Interviewer: Which surface does this antibody Fv cover on its target, a segment of the bacterial single-stranded-DNA exonuclease RecJ?

Target: MTRVLTDRDTGDETLALYAPLDVLAWRYEQLEQAGYPVLVALELAENPGVDLHRACEMLGNGASVEDAVRILV

Starting heavy and light chains: VH: QVQLVQSGAEVKKPGASVKVSCKASGYISTRDSIHWVRQAPGQRLEWMGWILIGYDLTRYSQKFQDRVTITRDTSTTTAYMELSSLRSEDTAVYYCALMRSATLILALDIWGQGTMVTVSS VL: DIVMTQSPDSLAVSLGERATINCKSSQSSYNPPLGKNVLAWYQQKPGQPPNLLIYWASTRASGVPDRFSGSGSGTDFTLTISSLQAEDVAVYYCHQQYGSRSTFGGGTKVEIK

A model of the two together, with the target as the first chain:
Amino acid sequence: MTRVLTDRDTGDETLALYAPLDVLAWRYEQLEQAGYPVLVALELAENPGVDLHRACEMLGNGASVEDAVRILV
Amino acid sequence: QVQLVQSGAEVKKPGASVKVSCKASGYISTRDSIHWVRQAPGQRLEWMGWILIGYDLTRYSQKFQDRVTITRDTSTTTAYMELSSLRSEDTAVYYCALMRSATLILALDIWGQGTMVTVSS
Amino acid sequence: DIVMTQSPDSLAVSLGERATINCKSSQSSYNPPLGKNVLAWYQQKPGQPPNLLIYWASTRASGVPDRFSGSGSGTDFTLTISSLQAEDVAVYYCHQQYGSRSTFGGGTKVEIK
Repeated sequence: MTRVLTDRDTGDETLALYAPLDVLAWRYEQLEQAGYPVLVALELAENPGVDLHRACEMLGNGASVEDAVRILV
Repeated sequence: QVQLVQSGAEVKKPGASVKVSCKASGYISTRDSIHWVRQAPGQRLEWMGWILIGYDLTRYSQKFQDRVTITRDTSTTTAYMELSSLRSEDTAVYYCALMRSATLILALDIWGQGTMVTVSS
Repeated sequence: DIVMTQSPDSLAVSLGERATINCKSSQSSYNPPLGKNVLAWYQQKPGQPPNLLIYWASTRASGVPDRFSGSGSGTDFTLTISSLQAEDVAVYYCHQQYGSRSTFGGGTKVEIK
């Protein structure tokens, strides 16, 4: 789940990133390589509650994308 | 090469539901998504949600999440959008559009012809 | 949700002249996992579905004439038609994919002056 923060000074909304950009990009790449479609992989990569190893392992063990998402989110 | 063909126009009364179909001809990956976008007469495009063709996995716009259901039939490569509790404000052309997963473009490059839904008393 | 604001709402441009359309989003279009500004432009002619023109802010879709170009990054984007043709009369929309969700701009109607 991606959080949106509002800048108090300008009123602009920004994406609240729980991790450095390189880490998020790496999480996306691992999820995509494990078999998650792009829209799902992006959503999961940005969710701090998603354990990357577990998410990748679930597909490696034969879980469907649908079932994996239901469990992980 | 891929084409999206939608069901025909509908006329409905307030309070009813409508279900629009979107059939893909040509190859669609299980990883691709079908998006639903509507446009009231003279108004902007509104994104409603998407479904993955290969999975029963959907995401909805907050505006529509209480009234829209998107489903699919993988055997016919068809997506469906059902909008319930129709109001006159729901009078619009409803489009389906394809977003291909493998290209990472993240844009809607193939569109259906649109389905006019008219809600009138 | 993310707000996409297009300007102007409409513009009239003489044949052969430059048309410039702006799009501002309330949230950066930069997608860190992909390393791209995930911003698209669509053309919609009367009675037709939208047609993809530009993706990743500045990349022309296949078959789109060279007179169409996109630029910008972050929150501010521009579609330019360098030499307006009669067939370019249409409404133009910007579009942002934010994670798994999408938002369209309000549209800009382009007419011949």

Designer: A largely helical, hydrophobic patch around target Pro37, Val38, Leu39 and Leu42, bordered by glutamates. Numbering runs sequentially along each chain. All structures and binding outcomes here come from computation, not measurement. Each mutant is compared with the reference, the best design so far.

Interviewer: Light Leu34 rests against target Tyr28 and Leu42. What does L34F do to engagement?

Designer: Probably weakens it. The mutant has no reliable pose; the ring may be too bulky for that spot.

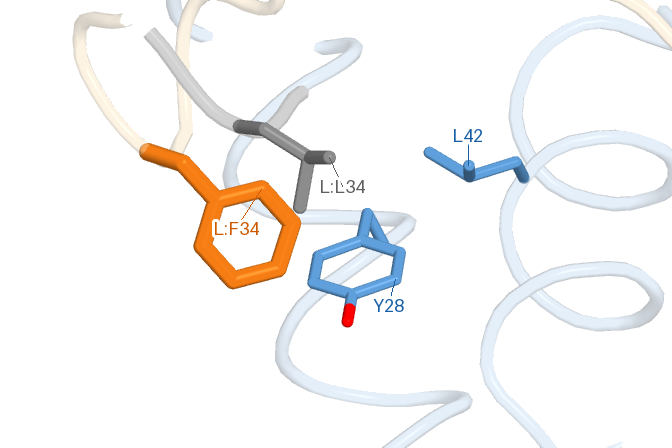
Light L34F by target Tyr28 and Leu42, with old side chain gray, new orange and target residues blue. Only one of the repeated predictions is pictured each time, with dashes for its possible hydrogen bonds; only those that persist from model to model count as bonds in the text.

Interviewer: Rate heavy S33G+L52V+L104V. The original residues respectively graze target Leu39, lean on Pro37 and cover Val38.

Designer: Very harmful, most likely. No convincing pose emerges. Shrinking three side chains may strip away too much packing, though none can be blamed individually.

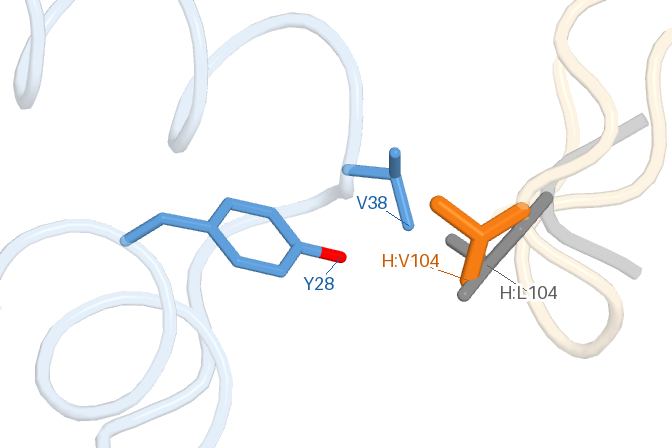
Heavy L104V beside target Tyr28 and Val38.

Interviewer: Light Tyr98 only brushes target Val4. Does Y98R help, or is it a liability?

Designer: It improves predicted binding and becomes the reference. Arginine forms a salt bridge with target Glu46, plausibly turning an underused position into a match for the acidic rim.

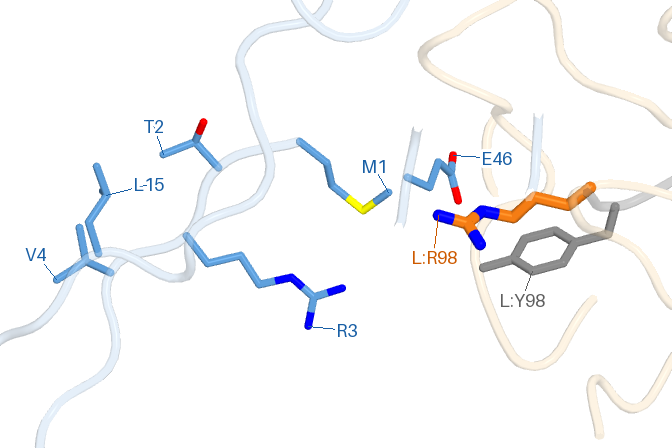
Light Y98R with target Glu46, Val4 and their neighbors.

Interviewer: Predict the effect of heavy R31L with light P32Y+S100W. Arg31 hydrogen-bonds to the target backbone at Gly35 and Tyr36, Pro32 touches Leu21 and Leu24, and Ser100 bonds to Glu43.

Designer: Probably much weaker engagement. The replacements touch target Pro37, Leu21 and Glu43 respectively, but those hydrogen bonds vanish, as does light Arg98's salt bridge. The combined polar losses may explain it.

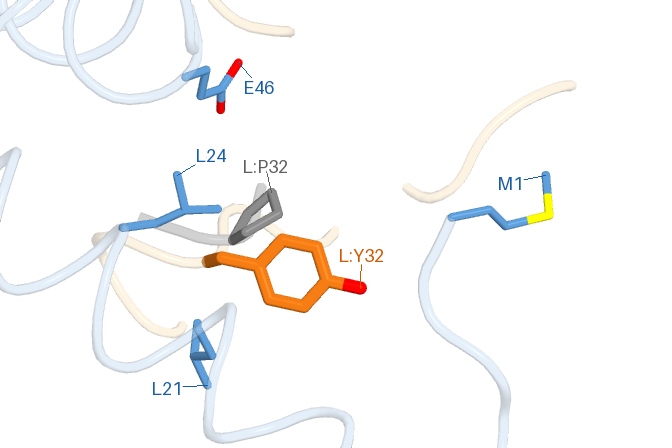
Light P32Y near target Leu21 and Leu24.

Interviewer: How would you rate heavy W50L+L104F with light N31Y? Trp50 sits on target Leu39, Leu104 on Val38, and Asn31 skims Leu42 and Glu46.

Designer: Most likely very harmful. The complex cannot be placed confidently. Losing tryptophan's broad face is one possible cause, but the swaps are inseparable here.

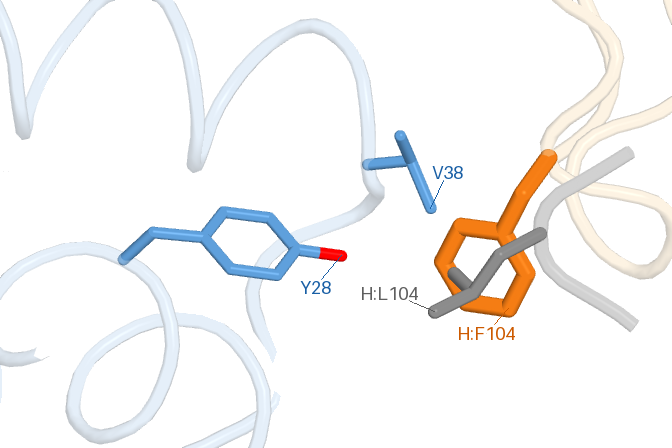
Heavy L104F beside target Tyr28 and Val38.

Interviewer: Heavy Tyr55 contacts target Pro37, Val65 and Glu66, while heavy Ser101 hardly reaches Val38. Is Y55D+S101D an asset or a liability?

Designer: It greatly improves predicted binding, and both swaps carry forward. Asp55 hydrogen-bonds to the backbone of Val65 and Glu66. Asp101 bonds to Val38's backbone and packs against Pro37 and Val38. Heavy Arg31 also regains a salt bridge to target Glu32. Carboxylates suit exposed backbone amides at helix starts, which may outweigh repulsion from Glu66.

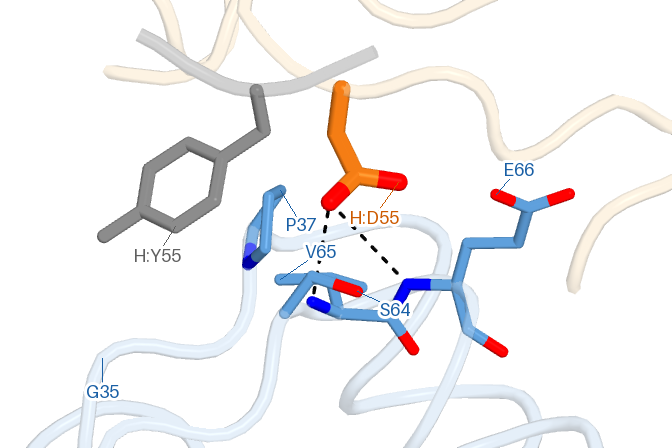
Heavy Y55D near target Ser64, Val65 and Glu66.

Interviewer: What follows from heavy L104A with light N31T? Leu104 covers target Val38, and Asn31 grazes Leu42.

Designer: Probably no change in engagement, so the reference stays. Alanine still reaches Val38 and threonine packs against Leu42, suggesting leucine's bulk is dispensable.

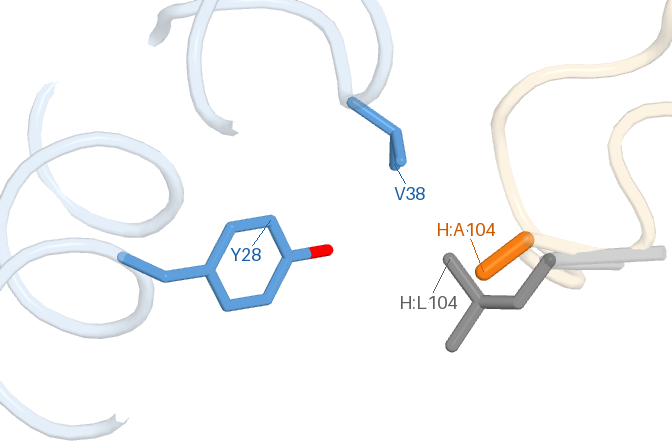
Heavy L104A beside target Tyr28 and Val38.

Interviewer: Rate heavy L57G+L104H with light S100E. Leu57 lies against target Val40, Glu66 and Val69, Leu104 against Val38, and Ser100 bonds to Glu43.

Designer: Very harmful, most likely, with no dependable pose. Glycine removes a hydrophobic side chain and glutamate would face another acid; either could contribute.

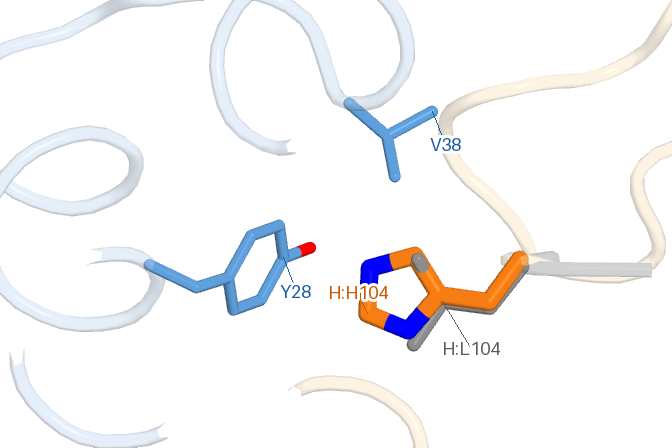
Heavy L104H beside target Tyr28 and Val38.

Interviewer: Does heavy L52Y+D56P with light P32D help or hurt? Leu52 touches target Pro37, Asp56 sits near the like-charged Glu66, and Pro32 brushes Ala25.

Designer: Neither; it's predicted to be neutral. Tyr52 bonds to the target backbone at Leu39 and Val40, and Pro56 removes a repulsion. However, Asp32 approaches target Asp22, and heavy Arg31 loses its salt bridge. Gains and losses may cancel.

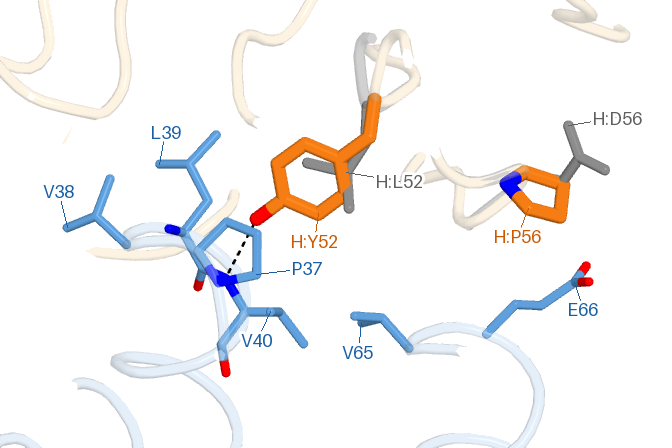
Heavy L52Y+D56P around target Pro37, Leu39, Val40 and Glu66.

Interviewer: Heavy Trp50 packs against target Leu39. Predict the consequence of W50H.

Designer: Probably far weaker engagement. Histidine scarcely reaches Leu39, and the binder shifts. This lone swap suggests the position needs a large hydrophobic face.

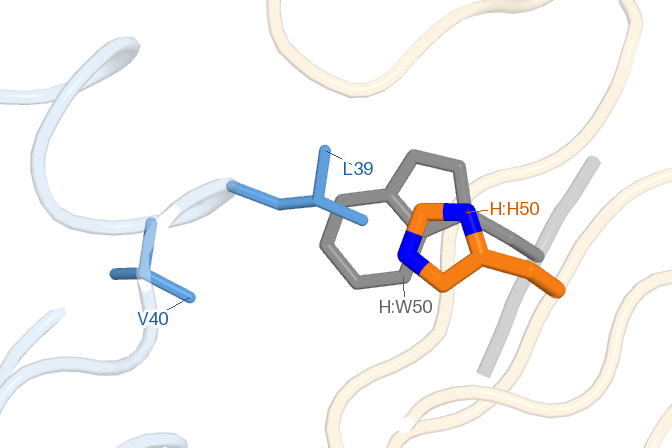
Heavy W50H near target Leu39 and Val40.

Interviewer: And your rating for heavy L104Y, replacing the leucine on target Val38?

Designer: Neutral, most likely. Tyrosine keeps that contact and hydrogen-bonds to target Glu32 without evident benefit. With alanine also tolerated, size seems to matter little here.

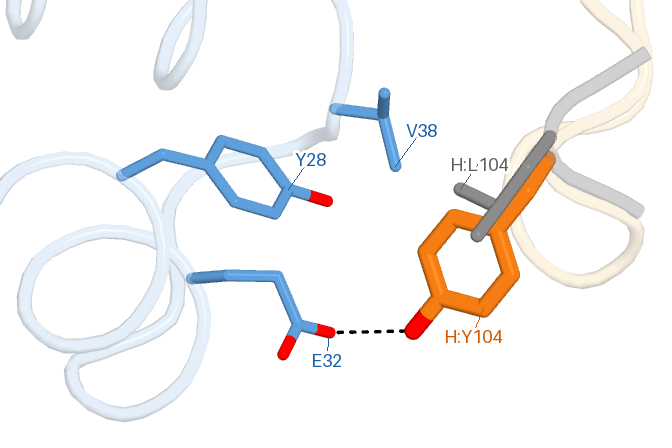
Heavy L104Y with target Tyr28, Glu32 and Val38.

Interviewer: Is heavy L52M+D56I+L57M a gain or a liability? Leu52 meets target Pro37, Asp56 neighbors Glu66, and Leu57 contacts Val40, Glu66 and Val69.

Designer: It's a large predicted liability. The methionines reach additional residues, while isoleucine makes little contact. The pose moves, costing heavy Asp55 its hold on target Val65 and heavy Arg31 its salt bridge. Extra packing apparently cannot compensate.

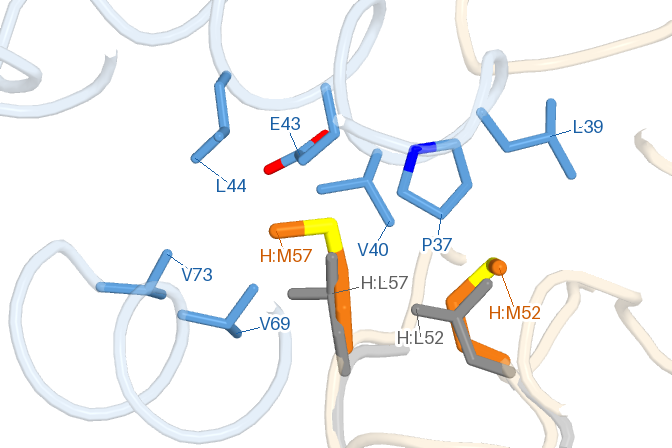
Heavy L52M+L57M near target Pro37, Val40, Leu44 and Val69.

Interviewer: What do you expect from heavy D55N with light S28N+Y30H? Asp55 bonds to the target backbone at Val65 and Glu66; the light residues have no steady contact.

Designer: Probably weaker engagement. Asn55 touches Glu66 but loses both backbone bonds, and heavy Arg31's salt bridge goes too. The light positions remain off the target, which suggests, without proving, that the carboxylate matters.

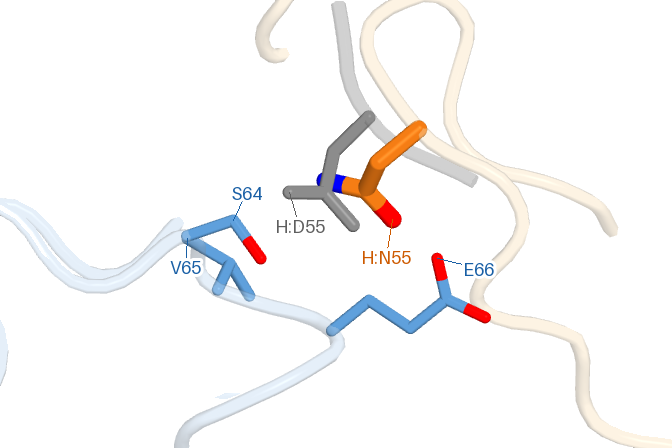
Heavy D55N near target Ser64, Val65 and Glu66.

Interviewer: Rate light P32L+A61Y. Pro32 skims target Ala25, and Ala61 has no consistent contact.

Designer: Neutral, most likely. Leucine finds target Leu21, seemingly a peripheral contact, and tyrosine makes no steady one.

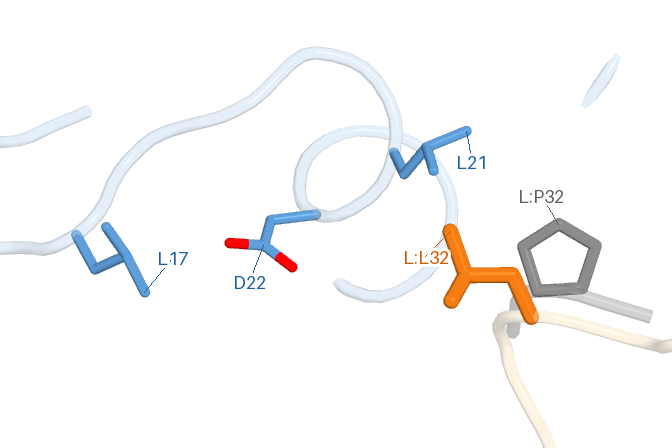
Light P32L near target Leu17, Leu21 and Asp22.

Interviewer: Does heavy R31K+L104A with light A61Y help or hurt? Arg31 pairs with target Glu32 and bonds to the backbone at Gly35 and Tyr36. Leu104 covers Val38, and Ala61 is uninvolved.

Designer: It improves predicted binding, and all three swaps enter the reference. Lysine packs against target Gly35 and Pro37 without arginine's polar bonds, alanine retains Val38, and tyrosine stays uninvolved. Light Asn31 and Pro32 pick up target Leu42 and Leu17, but other contacts disappear, including light Ser100's bond to Glu43. The contacts don't explain the gain, and no swap is isolated.

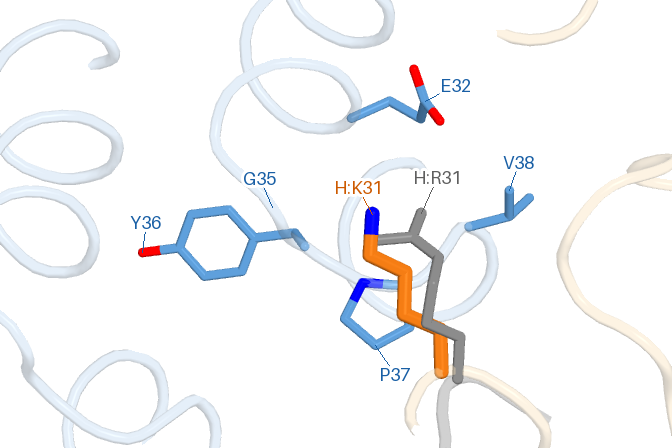
Heavy R31K near target Glu32, Gly35, Tyr36 and Pro37.

Interviewer: Light Arg98 pairs with target Glu46, and light Ser100 grazes Glu43. Predict the effect of R98G+S100K.

Designer: Probably no change in engagement; the reference stays. Glycine gives up the salt bridge, while lysine lies against Glu43. Keeping a positive charge near the acidic rim may compensate.

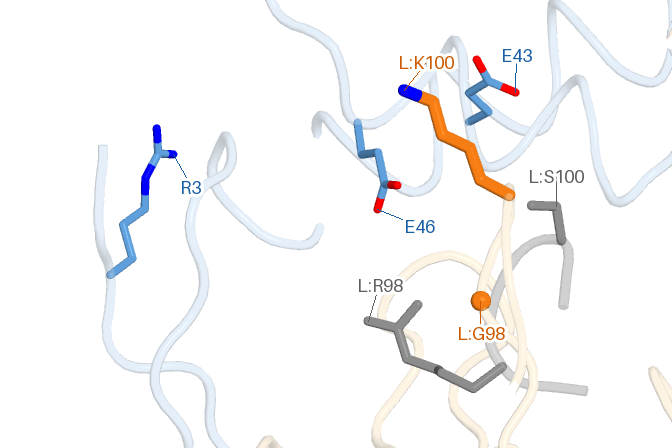
Light R98G+S100K near target Arg3, Glu43 and Glu46.

Interviewer: Which design comes out best overall?

Designer: The one carrying heavy R31K+Y55D+S101D+L104A and light A61Y+Y98R. Its modelled interface is confident, and its predicted binding is far better than the start's.

Final chains: VH: QVQLVQSGAEVKKPGASVKVSCKASGYISTKDSIHWVRQAPGQRLEWMGWILIGDDLTRYSQKFQDRVTITRDTSTTTAYMELSSLRSEDTAVYYCALMRDATAILALDIWGQGTMVTVSS VL: DIVMTQSPDSLAVSLGERATINCKSSQSSYNPPLGKNVLAWYQQKPGQPPNLLIYWASTRYSGVPDRFSGSGSGTDFTLTISSLQAEDVAVYYCHQQRGSRSTFGGGTKVEIK

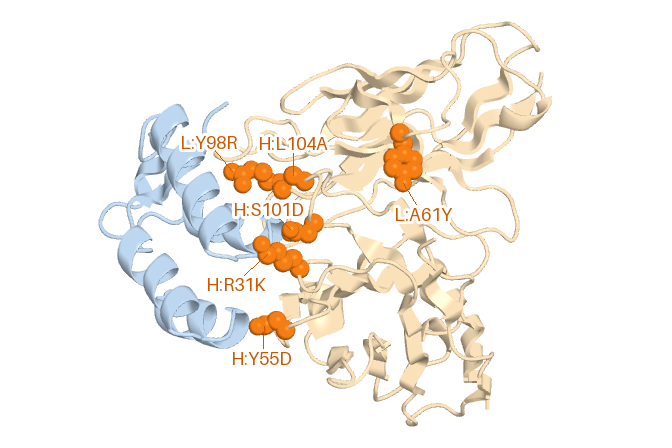
The final complex, target pale blue and binder pale orange, with changed side chains as orange spheres.

Interviewer: What does this target want from a binder?

Designer: The predictions favor a hydrophobic center: heavy Trp50 on target Leu39, supported by heavy Met99 and Leu106, with heavy Leu52 and Leu57 alongside and light Pro33 and Leu34 against target Tyr28. They favor aspartates at heavy 55 and 101 to meet exposed backbone, and positive charge facing target Glu43 and Glu46, as heavy Arg59 and light Arg98 provide. Heavy 104 and light 32 tolerate some variety. The predictions argue against shrinking heavy Trp50, enlarging light Leu34, or adding packing at the expense of heavy Asp55's backbone bonds.